Client: The target is a Fido domain-containing protein from Streptomyces.

Target sequence: MFGAELYPTLHDKAAALLHSVARNHALIDGNKRTAWLAMRVFLRFNGAGADTAPPPVSVAGPFVEEVAQDLLDVPAIAKRLSDWFPLP

Starting nanobody: QVQLQESGGGLVQAGGSLRLSCVASGRDFSSDPMVWFRQAPGKERKFVAAIIGGFPIYAESVKGRFTISRDNAKNTVHLQMNSLKPEDTAVYYCHSADEDFRSNYWGKGTQVTVSS

Computed backbone of the complex, before any changes:
Amino acid sequence: MFGAELYPTLHDKAAALLHSVARNHALIDGNKRTAWLAMRVFLRFNGAGADTAPPPVSVAGPFVEEVAQDLLDVPAIAKRLSDWFPLP
Amino acid sequence: QVQLQESGGGLVQAGGSLRLSCVASGRDFSSDPMVWFRQAPGKERKFVAAIIGGFPIYAESVKGRFTISRDNAKNTVHLQMNSLKPEDTAVYYCHSADEDFRSNYWGKGTQVTVSS
Repeated sequence: MFGAELYPTLHDKAAALLHSVARNHALIDGNKRTAWLAMRVFLRFNGAGADTAPPPVSVAGPFVEEVAQDLLDVPAIAKRLSDWFPLP
Repeated sequence: QVQLQESGGGLVQAGGSLRLSCVASGRDFSSDPMVWFRQAPGKERKFVAAIIGGFPIYAESVKGRFTISRDNAKNTVHLQMNSLKPEDTAVYYCHSADEDFRSNYWGKGTQVTVSS
């Protein structure tokens, strides 16, 4: 849960969610899958990406790995998410 | 075969609380996203909250007032609704999403009515 305006756009919020869950060492097995799915659920049910195919696993997997390794900051994550899952 | 059954709705005064439950049967739901939606009369269904592997997500309109939780041993998802407002009046639906978001498992809904 994030404070209001800390992540102002929908994709900023989705990126913060993905980053937080992917890097949460308290989760056992599947942190990256849970992070990806949580982000997908958040965007889908807030109106983003409804008519677009998600990236293939060969693209999404390495991306989530970069997120888990803290190689991307939230704005960079948000940019990639907005490209894959645009608002209508 | 798969069934979702909501309960816990009712009439409550503004500022009050209700706890909704959704019991799932027909398979193991422990790894599925479980979702609450609501629909006010004449409006489209709107997302309320989801729980994915124990991690909760909320719509902005309910953050800080609603809490979603799950009890995998009982295949049950709960929605604790505090500080209720008249605009929370709706039929609340439990939904089980699959990985491609084409799941069609919906409960029949439970009515929540918040009076001023």

Consultant: Every structure and change in binding discussed here comes from a computer prediction, not a laboratory measurement.

Client: Numbering each chain sequentially, what does glutamine in place of the binder's Glu99 do?

Consultant: It is predicted to be damaging. Glu99, in the CDR3 loop, forms a salt bridge with the target's Arg33. Glutamine has a similar shape but no charge, which may be why this candidate has no reliable bound position. The starting design remains the baseline.

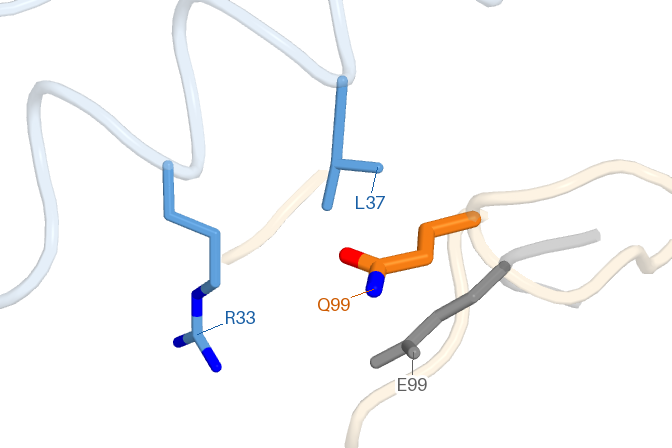
Glutamine in place of Glu99 near Arg33 and Leu37, with the old side chain gray, the new one orange and target residues blue. Dashes in these pictures mark polar contacts in a single prediction; the text counts only contacts that most of the models share.

Client: What about histidine in place of Ile52, with isoleucine in place of Phe55?

Consultant: The predicted effect is strongly negative. In CDR2, Ile52 rests against the target's Leu37, Ala38 and Val41, and Phe55 against its Leu17 and Val21. The candidate cannot be placed with confidence. A polar ring may suit that greasy surface poorly, but either edit could be responsible.

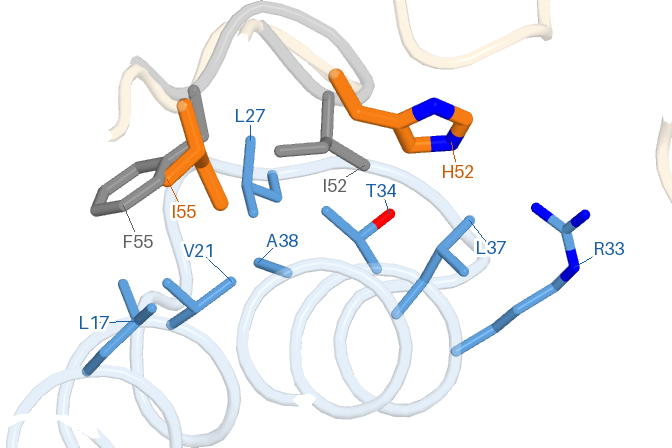
Histidine 52 and isoleucine 55, overlaid on the baseline pose near target Leu17, Val21, Leu37 and Ala38.

Client: And valine in place of Ile52, with glutamine in place of Glu99?

Consultant: This pair is predicted to be advantageous and becomes the baseline. Val52 still meets the target's Leu37, Ala38 and Val41. Gln99 trades the salt bridge for contact with target Leu37 and a backbone hydrogen bond to Arg40, while the binder's Ala97 now reaches target Phe45. Since glutamine alone is unfavorable, the smaller valine may let the binder settle differently, though valine is not assessed by itself.

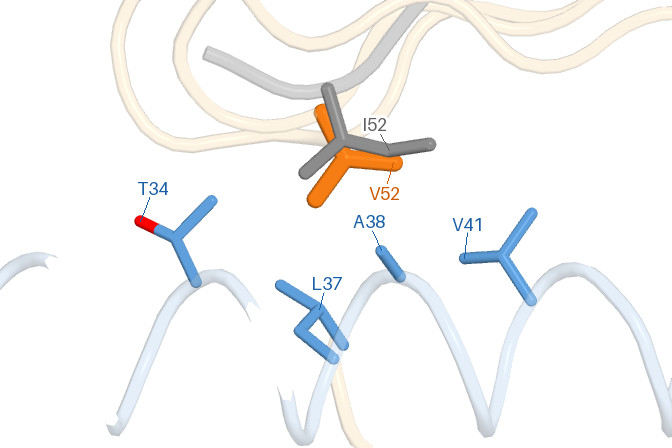
Valine in place of Ile52 beside target Thr34, Leu37, Ala38 and Val41.

Client: How does leucine in place of Val52 fare?

Consultant: It is predicted to be very harmful. Valine's fit against the target's Leu37, Ala38 and Val41 gives way to an uncertain binding mode. Leucine is hydrophobic too, so its longer reach and different branching are the likelier problem.

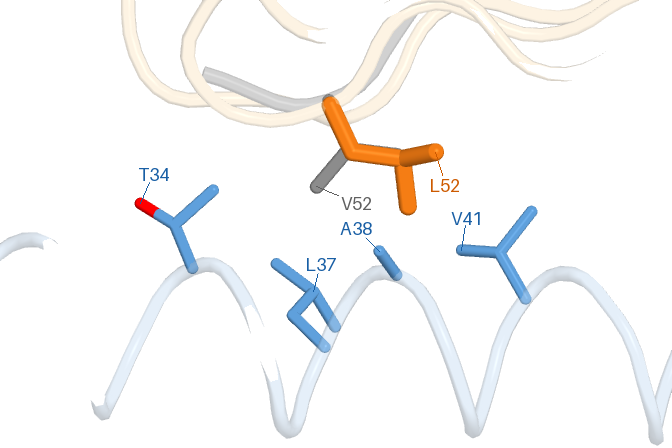
Leucine in place of Val52, overlaid on the baseline pose near target Leu37, Ala38 and Val41.

Client: Proline in place of Val35?

Consultant: The predicted effect is negative. Both residues touch the target's Phe45 from the end of CDR1, so the contacts do not explain it. Proline cannot donate a backbone hydrogen bond and might disturb the binder's strand.

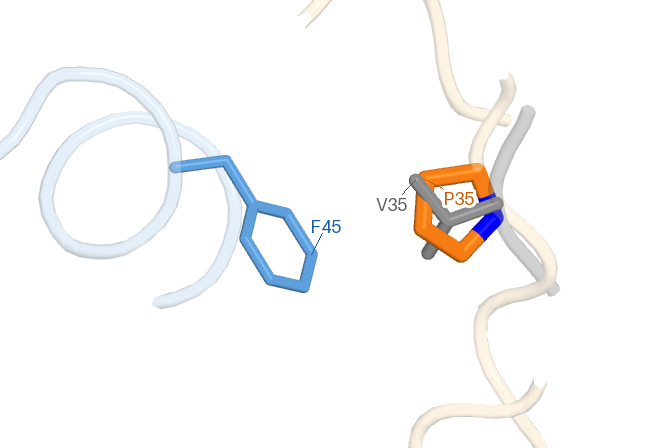
Proline in place of Val35 beside target Phe45.

Client: Isoleucine in place of Val35, together with proline in place of Phe55?

Consultant: That combination is predicted to be severely damaging, with no dependable arrangement of the complex. In the baseline, Val35 meets target Phe45, and Phe55 meets Leu17 and Val21. Isoleucine could crowd the first site or proline could distort CDR2; the effects cannot be separated.

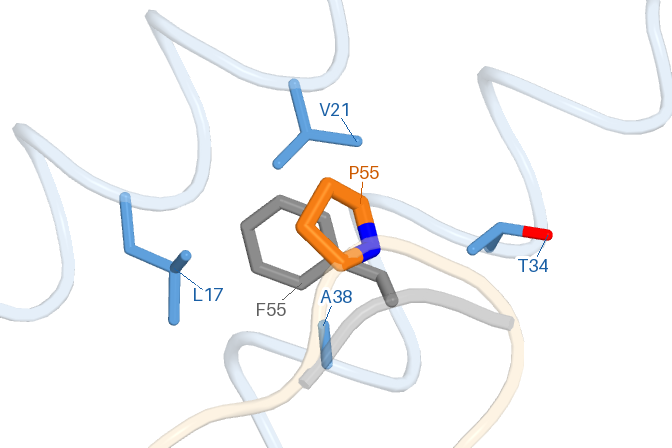
Proline in place of Phe55, overlaid on the baseline pose near target Leu17 and Val21.

Client: What happens with valine in place of Ala50?

Consultant: It is predicted to be highly harmful. Ala50, at the start of CDR2, only grazes the target's Val41, and with valine no convincing complex emerges. A light contact need not mean spare room, and the extra methyl groups probably do not fit.

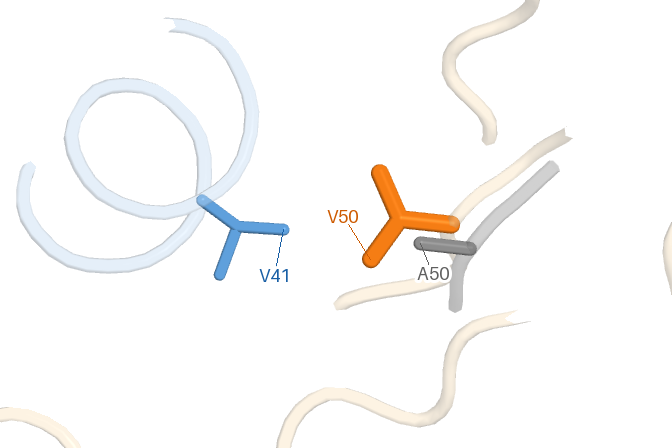
Valine in place of Ala50 near target Val41.

Client: Lysine in place of Ile57, with asparagine in place of Phe101?

Consultant: The predicted effect is sharply negative, and the binder's placement becomes uncertain. Ile57 in CDR2 nestles among the target's Leu17, Ala38, Val41 and Phe42. Phe101 in CDR3 lies against its Arg40, Val41, Arg44 and Phe45. Both edits put polar groups into nonpolar packing, so either could be costly.

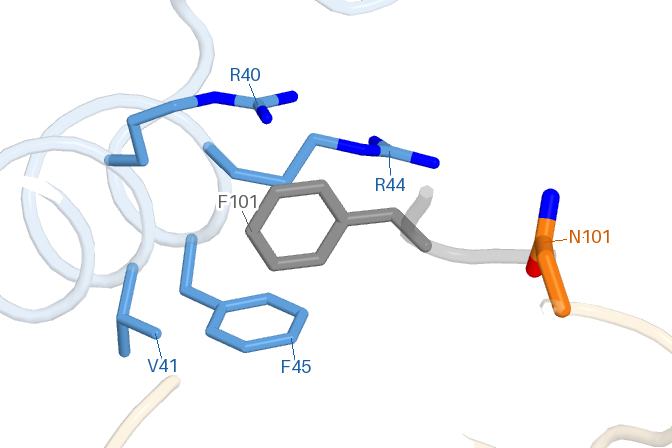
Asparagine in place of Phe101, overlaid on the baseline pose near target Arg40, Val41, Arg44 and Phe45.

Client: Leucine in place of Val35?

Consultant: This is predicted to be damaging. Leucine keeps valine's contact with the target's Phe45, but the binder's Ala97 loses its own. The larger side chain may hold that ring away from the surrounding binder surface.

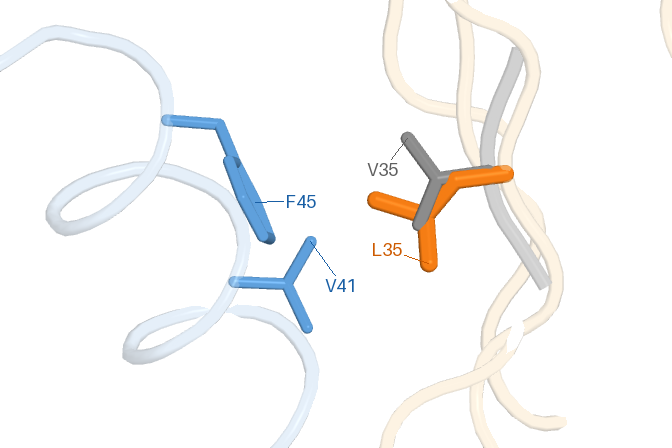
Leucine in place of Val35 near target Val41 and Phe45.

Client: How about threonine in place of Phe55 and tyrosine in place of Ile57?

Consultant: Together they are predicted to be very harmful. The original residues cover the target's hydrophobic patch from Leu17 and Val21 across to Phe42, whereas this candidate finds no clear seat. Tyrosine may be too bulky or threonine too polar.

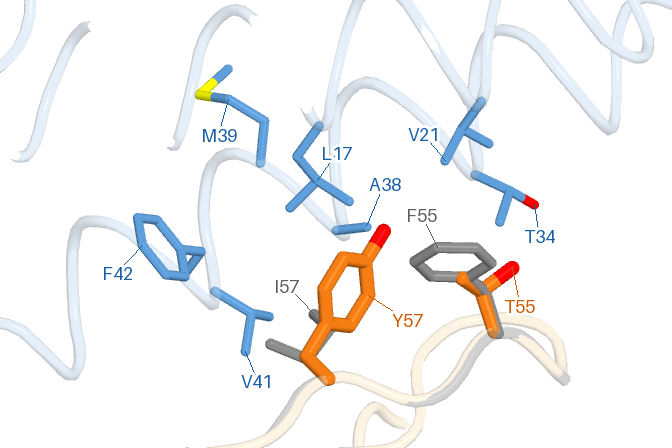
Threonine 55 and tyrosine 57, overlaid on the baseline pose near target Leu17, Val21, Ala38, Val41 and Phe42.

Client: Leucine in place of Ile57, with asparagine in place of Phe101?

Consultant: The predicted effect is heavily negative, with no trustworthy docking. Leucine preserves the hydrophobic character facing target Leu17 and Phe42, while asparagine removes the ring beside Val41 and Phe45. That casts suspicion on asparagine without clearing leucine.

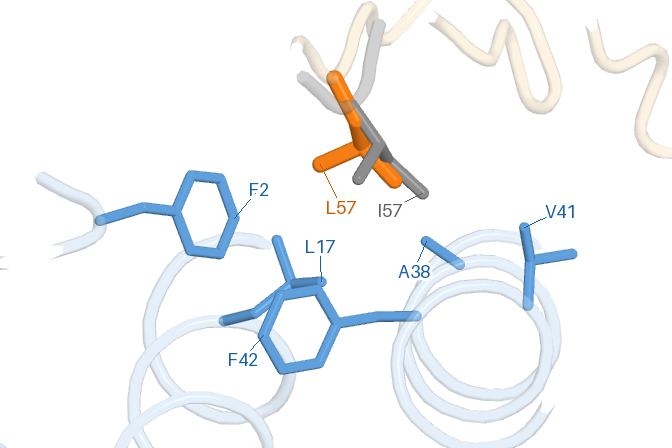
Leucine in place of Ile57 among target Phe2, Leu17, Ala38, Val41 and Phe42.

Client: Arginine in place of Pro33, with glutamate in place of Phe101?

Consultant: These edits are predicted to be severely damaging. Pro33 in CDR1 normally sits against the target's Leu37 and Val41. Glutamate might seem a match for the target's Arg40 and Arg44 around Phe101, but no credible complex forms. Putting charge at either packing site could account for that.

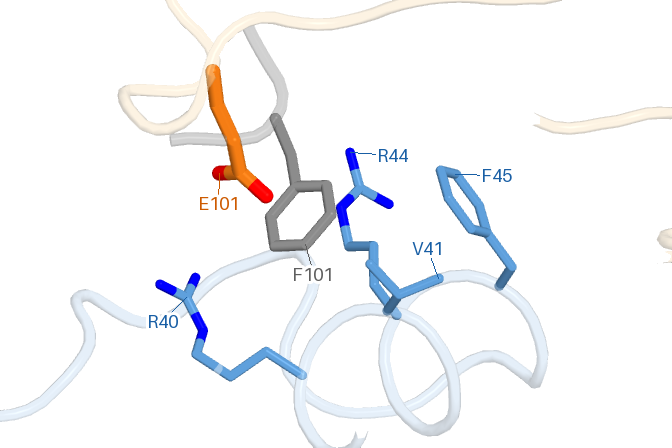
Glutamate in place of Phe101, overlaid on the baseline pose near target Arg40, Val41, Arg44 and Phe45.

Client: What does asparagine in place of Gly53 do?

Consultant: It is predicted to be helpful, and it joins Val52 and Gln99 in the baseline. Gly53 in CDR2 hardly reaches the target's Thr34, whereas asparagine both leans on it and hydrogen bonds to it. The gain plausibly comes from giving that threonine a polar partner.

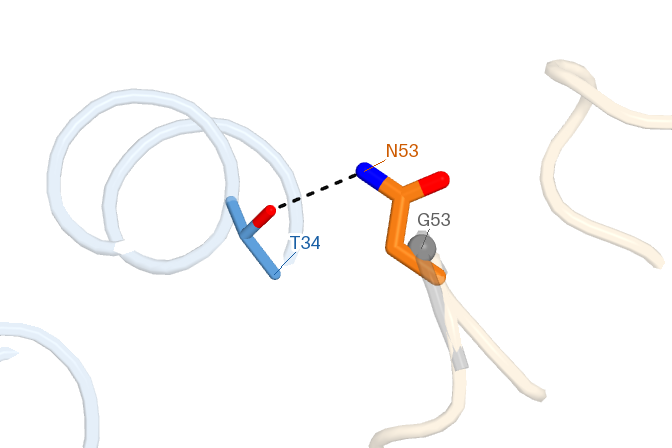
Asparagine in place of Gly53 beside target Thr34.

Client: Valine in place of Ile57?

Consultant: It is predicted to be tolerated, with no real gain, so isoleucine stays. In this baseline, Ile57 touches the target's Ala38, Val41 and Phe42; valine touches Leu17 and Phe42. A slightly smaller side chain with the same branching appears to fill the site adequately.

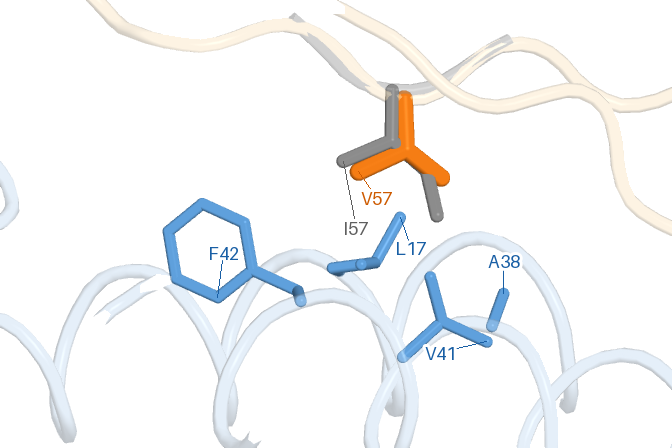
Valine in place of Ile57 among target Leu17, Ala38, Val41 and Phe42.

Client: Tyrosine in place of Phe101?

Consultant: The predicted effect is strongly negative. Adding just a hydroxyl to the ring that lies against the target's Arg40, Val41, Arg44 and Phe45 leaves the binding mode unresolved. The site seems to demand a close nonpolar fit.

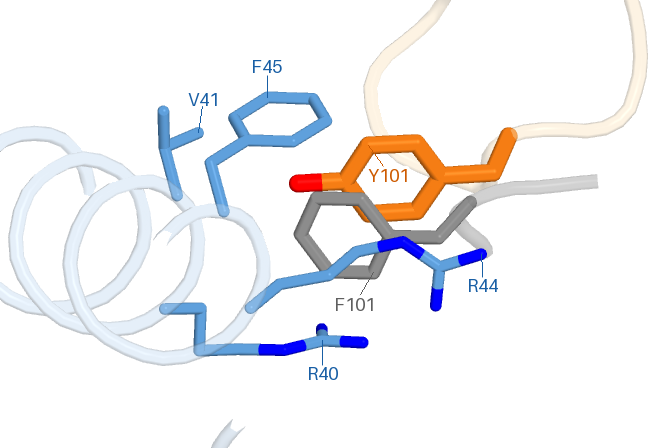
Tyrosine in place of Phe101 near target Arg40, Val41, Arg44 and Phe45.

Client: Valine in place of Phe55?

Consultant: This is predicted to be advantageous and is carried into the baseline. By now Phe55 contacts only the target's Val21, and valine does the same, so the contacts leave the gain unexplained. Perhaps the ring is more bulk than this site needs.

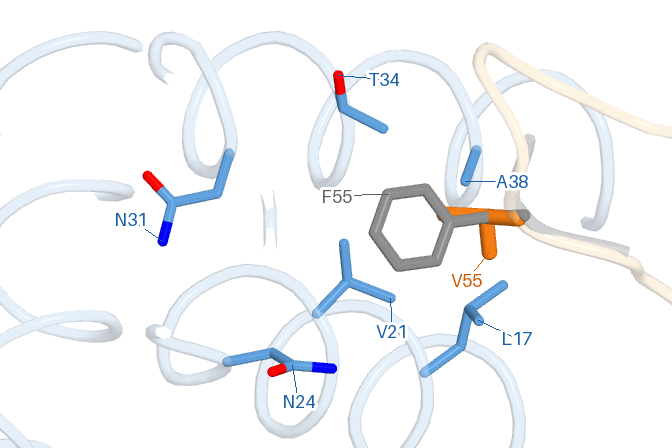
Valine in place of Phe55 near target Leu17, Val21, Thr34 and Ala38.

Client: Arginine in place of Tyr58?

Consultant: It is predicted to be harmless but no better, so tyrosine stays. Tyr58 in CDR2 merely brushes the target's Phe42, and arginine makes no consistent contact with the target. This position probably contributes little.

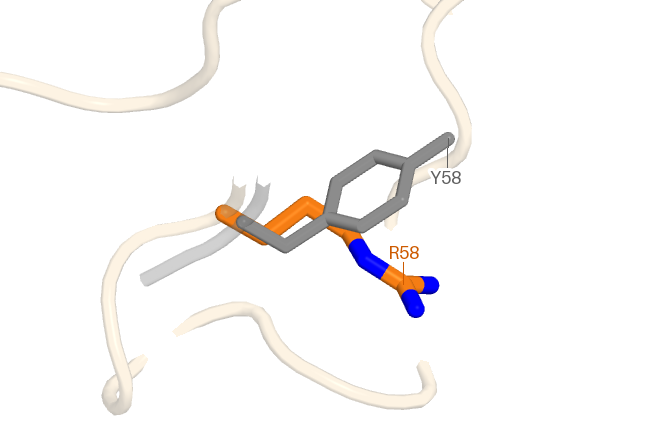
Arginine in place of Tyr58, with no target residue close enough to draw.

Client: Alanine in place of Val52, with isoleucine in place of Phe101?

Consultant: The pair is predicted to be highly damaging, and the binder has no well-defined position. Alanine offers less surface to the target's Leu37, Ala38 and Val41, and isoleucine lacks the flat ring that meets Arg44 and Phe45. Either could leave a gap.

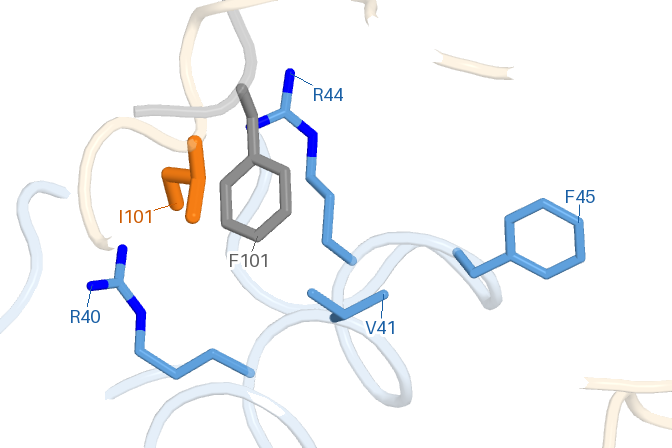
Isoleucine in place of Phe101 near target Arg40, Val41, Arg44 and Phe45.

Client: Phenylalanine in place of Ile57, with isoleucine in place of Phe101?

Consultant: The predicted effect is again strongly negative, with no reliable complex. The swap puts a ring into the site by target Ala38 and Phe42 and removes one from beside Phe45. Both residues are hydrophobic, which suggests that shape matters, though neither edit is isolated.

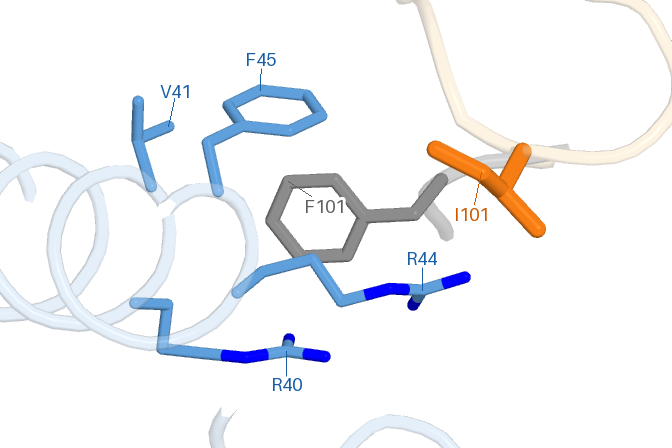
Isoleucine in place of Phe101, overlaid on the baseline pose near target Arg40, Val41, Arg44 and Phe45.

Client: Which design comes out best overall?

Consultant: The one carrying Val52, Asn53, Val55 and Gln99. It is predicted to bind far better than the start, and its interface is modelled with confidence.

Final sequence: QVQLQESGGGLVQAGGSLRLSCVASGRDFSSDPMVWFRQAPGKERKFVAAIVNGVPIYAESVKGRFTISRDNAKNTVHLQMNSLKPEDTAVYYCHSADQDFRSNYWGKGTQVTVSS

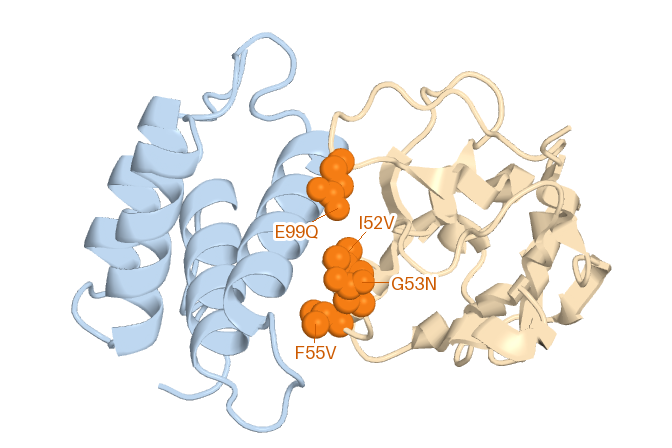
The final complex, with the target pale blue, the binder pale orange and the side chains that differ from the start as orange spheres.

Client: So what does this target want from a binder?

Consultant: The predictions favor closely fitted nonpolar side chains against its helical face. The binder's Pro33, Val52, Ile57 and Phe101 surround target Val41, while Val35, Phe37, Phe47, His95, Ala97 and Phe101 gather around target Phe45. They favor phenylalanine at binder position 101, where every candidate with a replacement fares far worse, along with valine at 35, 52 and 55, alanine at 50, and isoleucine or valine at 57.

Polar groups are favored where they have partners. Asn53 hydrogen bonds to target Thr34, and Gln99, helpful only alongside Val52 in these candidates, ends up hydrogen bonding to target Arg33 and through a backbone bond to Arg40. The predictions argue against extra bulk at 35, 50 and 52, proline at 35, a hydroxyl on the ring at 101 and, less certainly because those edits come in pairs, charge within the hydrophobic contacts.